Q: The target is a bacterial protein, Hypervirulence associated protein TUDOR domain-containing protein, and the starting design is a 78-residue minibinder.

Target: MTAHQFDIDAHVHWAWGRGEGHGRIVQRFETRVERIIKGARIVRNGSPANPAYLIEMIDGREVLKLGSELSSD

Starting binder: MSYEELLIEIRKHLIKKGMDEKSIIKIMRDIIIRSSKFSLKKKKDLAEEILESLLKAEKNGLSFDYQDVKFMIEHKKQ

Predicted complex (target, then binder):
Amino acid sequence: MTAHQFDIDAHVHWAWGRGEGHGRIVQRFETRVERIIKGARIVRNGSPANPAYLIEMIDGREVLKLGSELSSD
Amino acid sequence: MSYEELLIEIRKHLIKKGMDEKSIIKIMRDIIIRSSKFSLKKKKDLAEEILESLLKAEKNGLSFDYQDVKFMIEHKKQ
């Protein structure tokens, strides 16, 4: 079992400050990834041990988070 | 800490995380502008939450950028 690993379509949650987000894994990156999301440049330094994930929220918003920032729902 | 001091600390820690200057400017501007109608107490609470989140990310080796800040700002608007 490798920590920080999630399958495509897994449901996850993460903290942002004192709040919490929820979404579904749609893409996995084991390298540095950069995306423009709603006009903001978002960079995550993914690796095989700690991949970056593109996540889709129920309202259609996309977020980019590392596996270490996520927990399974 | 005063609100101004909190903003200075936030900027310092964004630099420490290796964030590019353009992104730091955008974050700092968005904090100030998007919270401009908040009471001073609410402005400080937002800045404290952002700094707290930055410090936690530093301690745990986690990423932090505009996406995290945007969520915290939007949450405070409610």

How does this binder sit on the target?

A: The binder is helical, and the model cannot place it reliably on the target. All structures and outcomes here are predictions, untested by experiment. Each trial mutates the best design so far, the parent sequence, and is compared with it.

Q: What does E49N do to the binder?

A: It is disfavored by the calculation. Asparagine shortens this helix 3 side chain and removes its negative charge. With no reliable pose before or after, the loss cannot be traced to a contact.

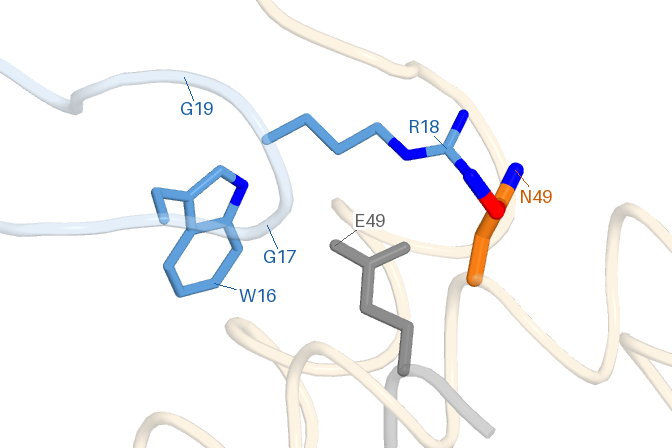
E49N with target W16, G17, R18 and G19; the old side chain is gray, the new one orange and target residues blue. In every panel, a dashed line is a polar contact in that particular model; only those that persist from model to model count as bonds in the text.

Q: What about D65W/Q67I/H75Y?

A: That combination is inferior by the score. A loop aspartate becomes a bulky tryptophan, and two polar residues in helix 4 become more hydrophobic. The extra nonpolar surface does not settle the binder into place.

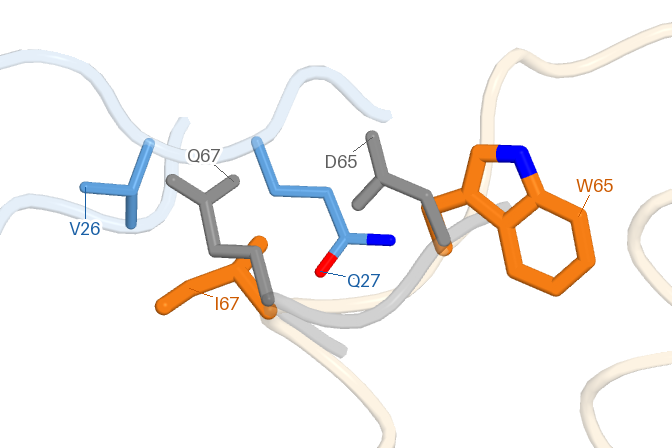
Q67I and D65W with target V26 and Q27, the old binder laid onto the new pose.

Q: And D20E/D45E?

A: By the model, it is less likely to bind. Both acids, in a loop and in helix 3 respectively, keep their charge and grow by one methylene. Reach or local shape may matter, but the placement is too uncertain to tell.

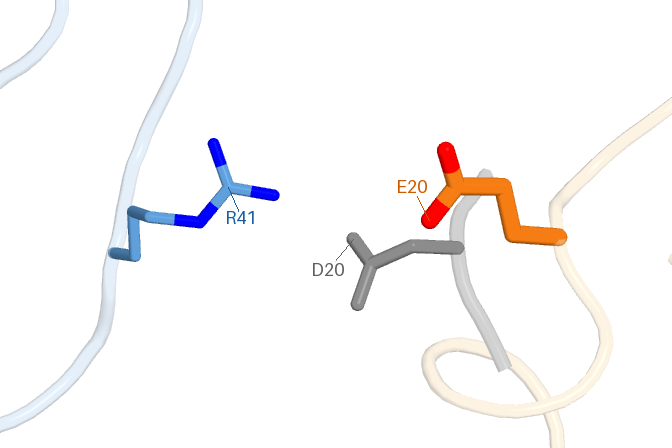
D20E with target R41.

Q: How does E49Y/S63M fare?

A: The calculation disfavors it. An aromatic ring replaces the helix 3 acid, and methionine replaces a small loop hydroxyl. Both sites become less polar, and their effects cannot be separated.

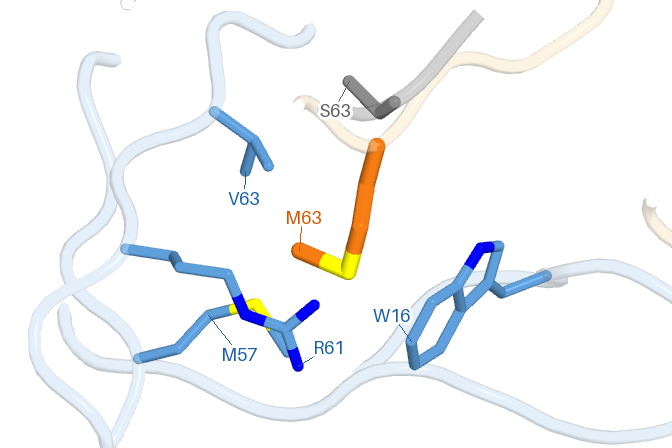
S63M with target W16, M57, R61 and V63, the old binder laid onto the new pose.

Q: What happens with F71Y?

A: It is about level by the score, and the parent sequence stays. Tyrosine keeps the ring in helix 4 and adds a hydroxyl, which seems tolerated but leaves the pose unresolved.

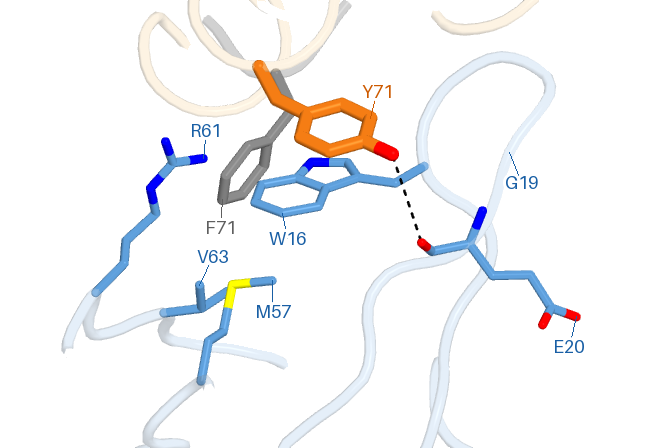
F71Y with target residues including W16, M57, R61 and V63.

Q: And D45E/Q67V/M72K?

A: This set is disfavored by the calculation. It lengthens a helix 3 acid, puts valine into helix 4 and gives a nonpolar site there a positive charge. Valine generally suits helices poorly, though no mutation can be singled out.

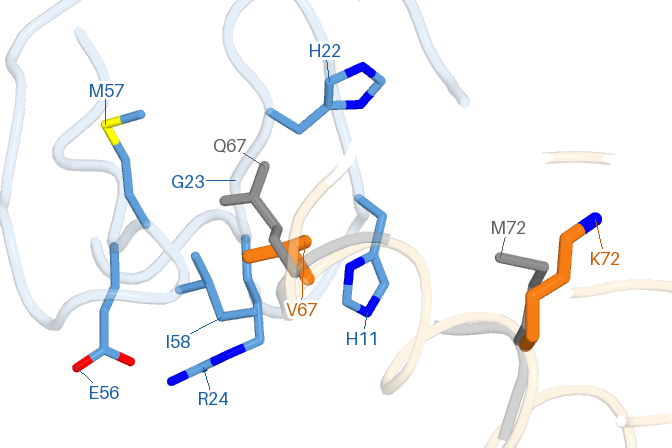
Q67V and M72K with target residues including H22, R24 and E56, the old binder laid onto the new pose.

Q: What does L62Y/D65V/F71Y give?

A: A design less likely to bind, by the model. The loop gains a ring and loses an acid. Since F71Y alone makes little difference, the loop mutations are the likelier cause.

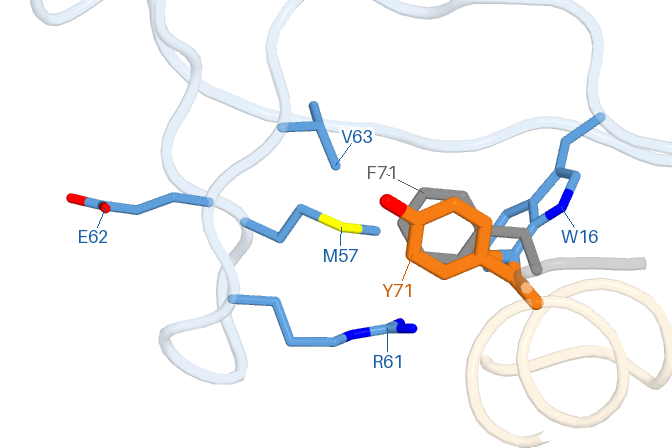
F71Y with target W16, M57, R61, E62 and V63.

Q: How about D65E/F71H?

A: By the score, the pair is inferior. The loop acid gets longer, while the phenyl ring in helix 4 becomes a smaller, more polar imidazole. There are no dependable contacts to show which matters.

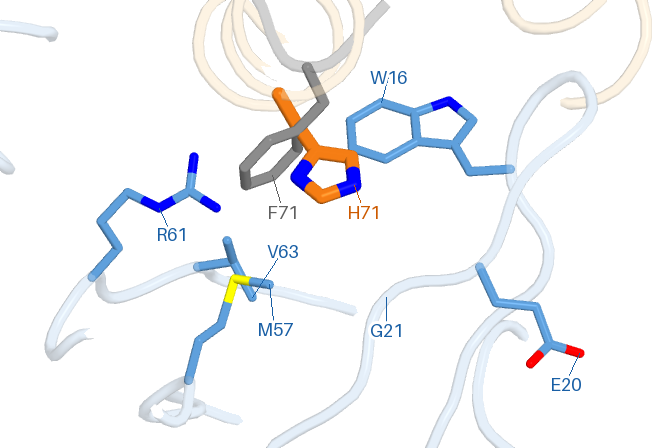
F71H with target residues including W16, E20, M57 and R61.

Q: And E49N/D65M?

A: The calculation disfavors it. Helix 3 and the loop each lose a negative charge. E49N is already unfavorable alone, so this says little about methionine at 65.

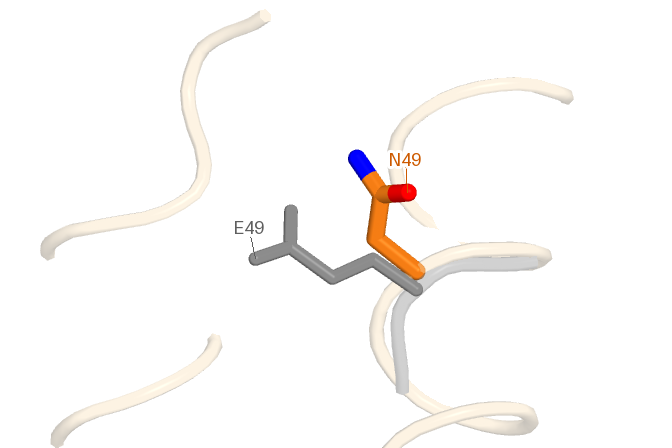
E49N, the old binder laid onto the new pose, with no target residue close enough to draw.

Q: What comes of D20T/E49K?

A: Binding becomes less likely, by the model. One acid leaves a loop and another in helix 3 turns into a base, making the binder more positive. Its position on the target remains uncertain.

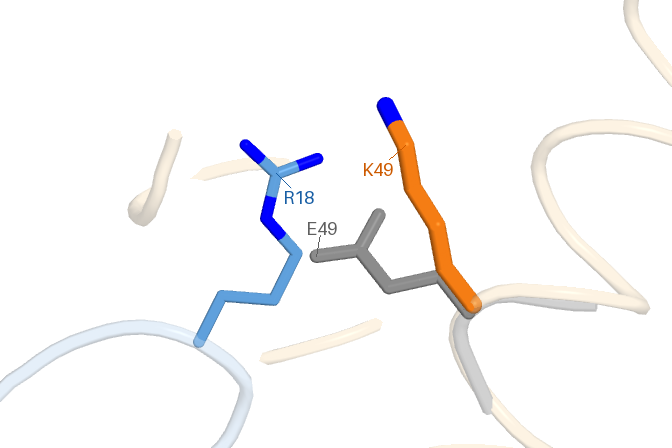
E49K with target R18, the old binder laid onto the new pose.

Q: What about D45S/E52W/F71W?

A: It is inferior by the score. Helix 3 loses two acids, and helices 3 and 4 each gain a tryptophan. Large rings can bury much surface, but these produce no well-defined interface.

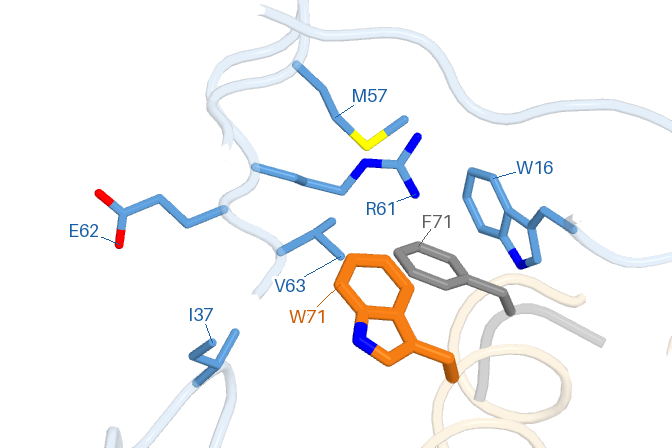
F71W with target residues including W16, I37, M57 and V63.

Q: And E49M?

A: It is disfavored by the calculation. Methionine suits a helix and roughly matches glutamate in length, but is uncharged. Taken with E49N, this suggests that the carboxylate itself is useful.

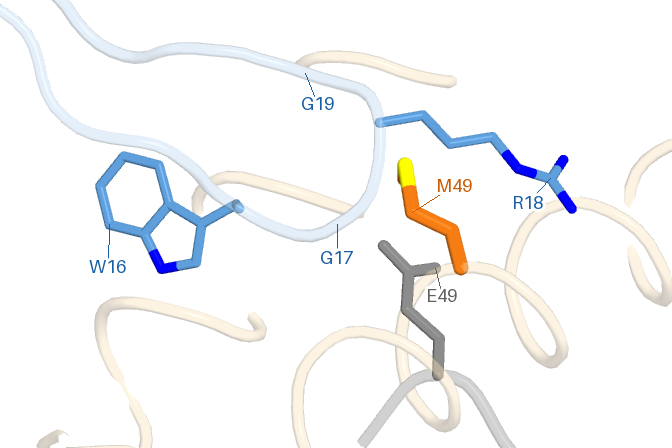
E49M with target W16, G17, R18 and G19.

Q: How does K76R do?

A: The model makes it less likely to bind. This helix 4 site stays positive, with a broader guanidinium group replacing the amine. Without a trustworthy pose, the reason is unclear.

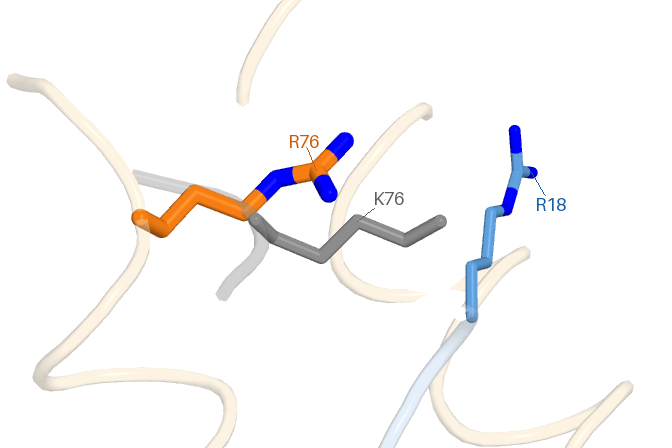
K76R with target R18.

Q: And S63N?

A: It comes out inferior by the score, so the starting design is still the parent sequence. Asparagine can hydrogen-bond as serine does, but its larger amide may suit the loop less well.

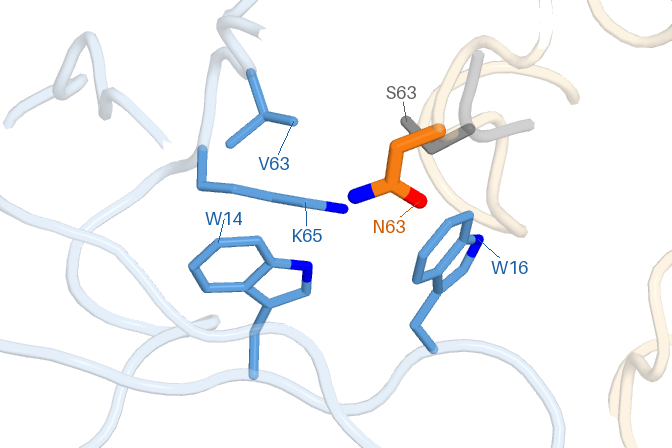
S63N with target W14, W16, V63 and K65, the old binder laid onto the new pose.

Q: What does E49S/Q67D do?

A: The calculation disfavors it. Helix 3 loses an acid and helix 4 gains one. Net charge is unchanged, which hints that the location of a charge matters.

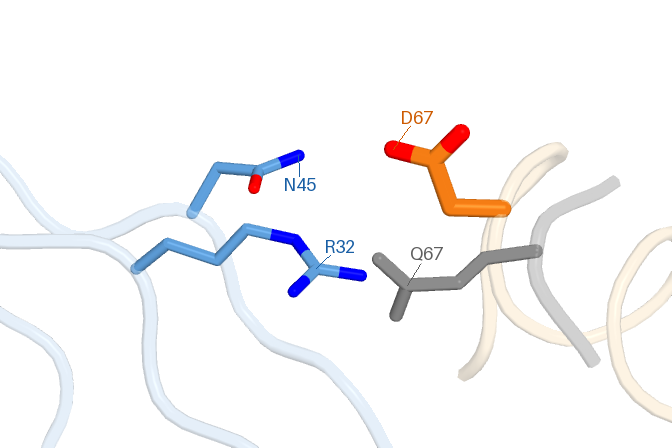
Q67D with target R32 and N45, the old binder laid onto the new pose.

Q: What about K70S?

A: It is favored by the calculation and becomes the parent sequence. The binder now takes a defined pose, although S70 in helix 4 makes no lasting contact with the target. It lies near target K38, so removing the lysine plausibly relieves repulsion between positive charges.

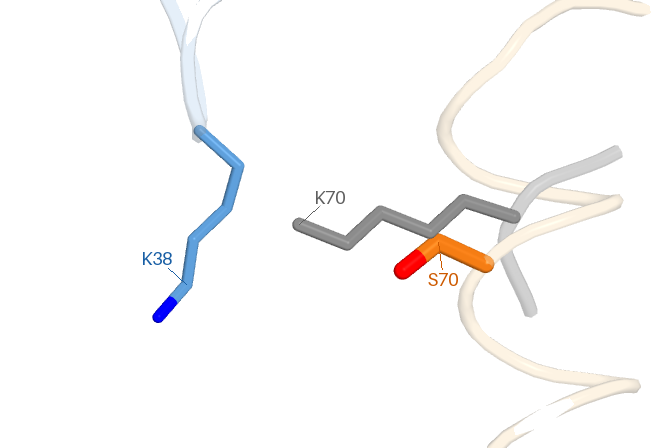
K70S with target K38.

Q: From there, how does S63T/S70D/K76H fare?

A: It is far superior by the score, and all three mutations carry forward. Where serine had no steady partner, binder D70 rests against target K38 and forms a salt bridge with it. Binder K76 sat close to the like charge of target R18, whereas the mostly neutral H76 has no persistent contact.

There are losses too. In the loop, T63 still lies against target R44 but lacks the hydrogen bonds that S63 made to target E69, and binder D68 loses its salt bridge to target K65. Better charge matching in helix 4 may outweigh these, though the trial isolates no single mutation.

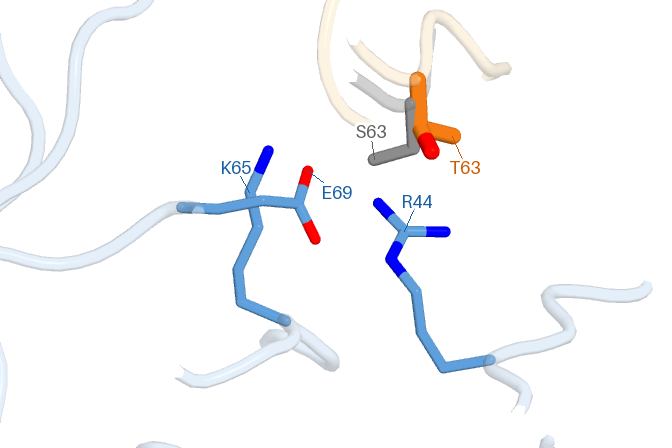
S63T with target R44, K65 and E69.

Q: What happens with F71T?

A: The calculation is about indifferent, so the parent sequence keeps F71. The smaller threonine touches target W16, as phenylalanine does. Binder M72 and H75 gain contact with that tryptophan while binder D68 loses it, so neighbors in helix 4 may compensate for the missing ring.

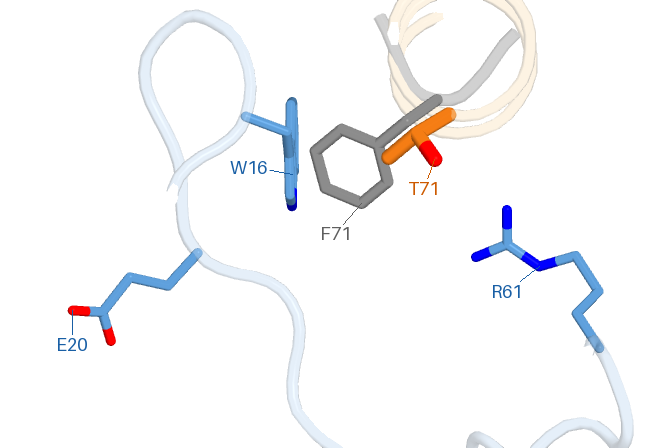
F71T with target W16, E20 and R61.

Q: And L54A/K77M?

A: This design is far more likely to bind, by the model, and becomes the parent sequence. Alanine trims a hydrophobic side chain in helix 3, and methionine removes a positive charge from helix 4. Neither position steadily touches the target before or after.

Elsewhere, binder T63 now nestles against target E69 and hydrogen-bonds to it through both backbone and side chain, while binder D68 loses contact with target W16. The binder may be seated a little differently, but the contacts do not explain how, or which mutation is responsible.

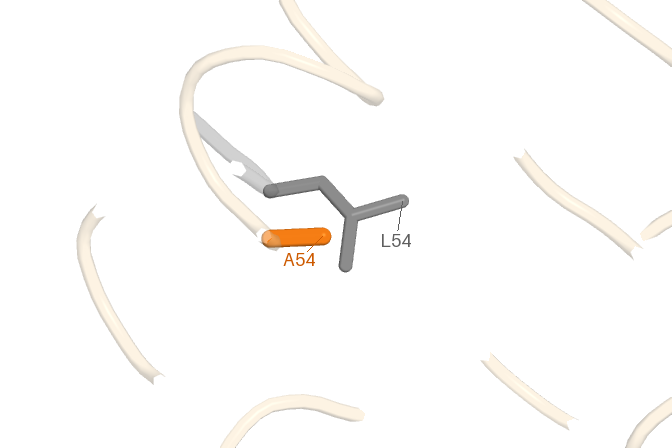
L54A, with no target residue close enough to draw.

Q: Which design is best overall?

A: The one carrying L54A/S63T/K70D/K76H/K77M relative to the start. It is far superior to the starting design by the score, and its interface is predicted with confidence.

Final binder: MSYEELLIEIRKHLIKKGMDEKSIIKIMRDIIIRSSKFSLKKKKDLAEEILESALKAEKNGLTFDYQDVDFMIEHHMQ

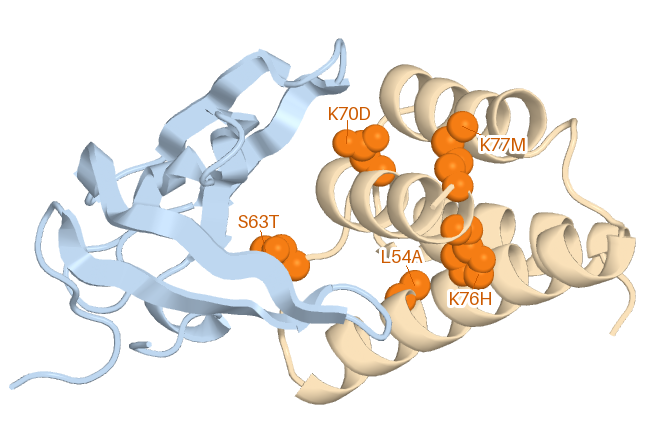
The whole final complex, target pale blue and binder pale orange, with side chains that differ from the start as orange spheres.

Q: What does this target want from a binder?

A: The predictions favor acids facing its basic residues. In binder helix 4, D70 and E74 each form salt bridges with target K38 and R61. In helix 3, D45 and E52 pair with target R18, while E49 lies against target G17 and R18 and hydrogen-bonds to the R18 backbone. That may be why every trial replacing E49 is disfavored.

In the binder loop, the favored design has a small hydroxyl side chain at 63, bonding to target E69, and an aspartate at 65, which touches target I42 and pairs with R44. Nearby, binder Q67 offers an amide to the backbone of target L64 and rests on I42 and V63.

The nonpolar contacts center on target W16, which meets binder F71, M72 and H75. F71 also reaches target W14, M57, R61 and V63, although tyrosine and threonine are each about neutral where tried alone. Binder Y66 and K26 cover target A40, and K26 hydrogen-bonds to the backbone of target K38.

The predictions argue against lysine at binder position 70, arginine at 76, asparagine at 63 and losing the acid at 49. Replacing binder D45, D65 or Q67 is disfavored too, though only tried in combinations. Overall, they favor well-placed carboxylates around a modest nonpolar patch over added hydrophobic bulk, with room for gains from positions outside the interface.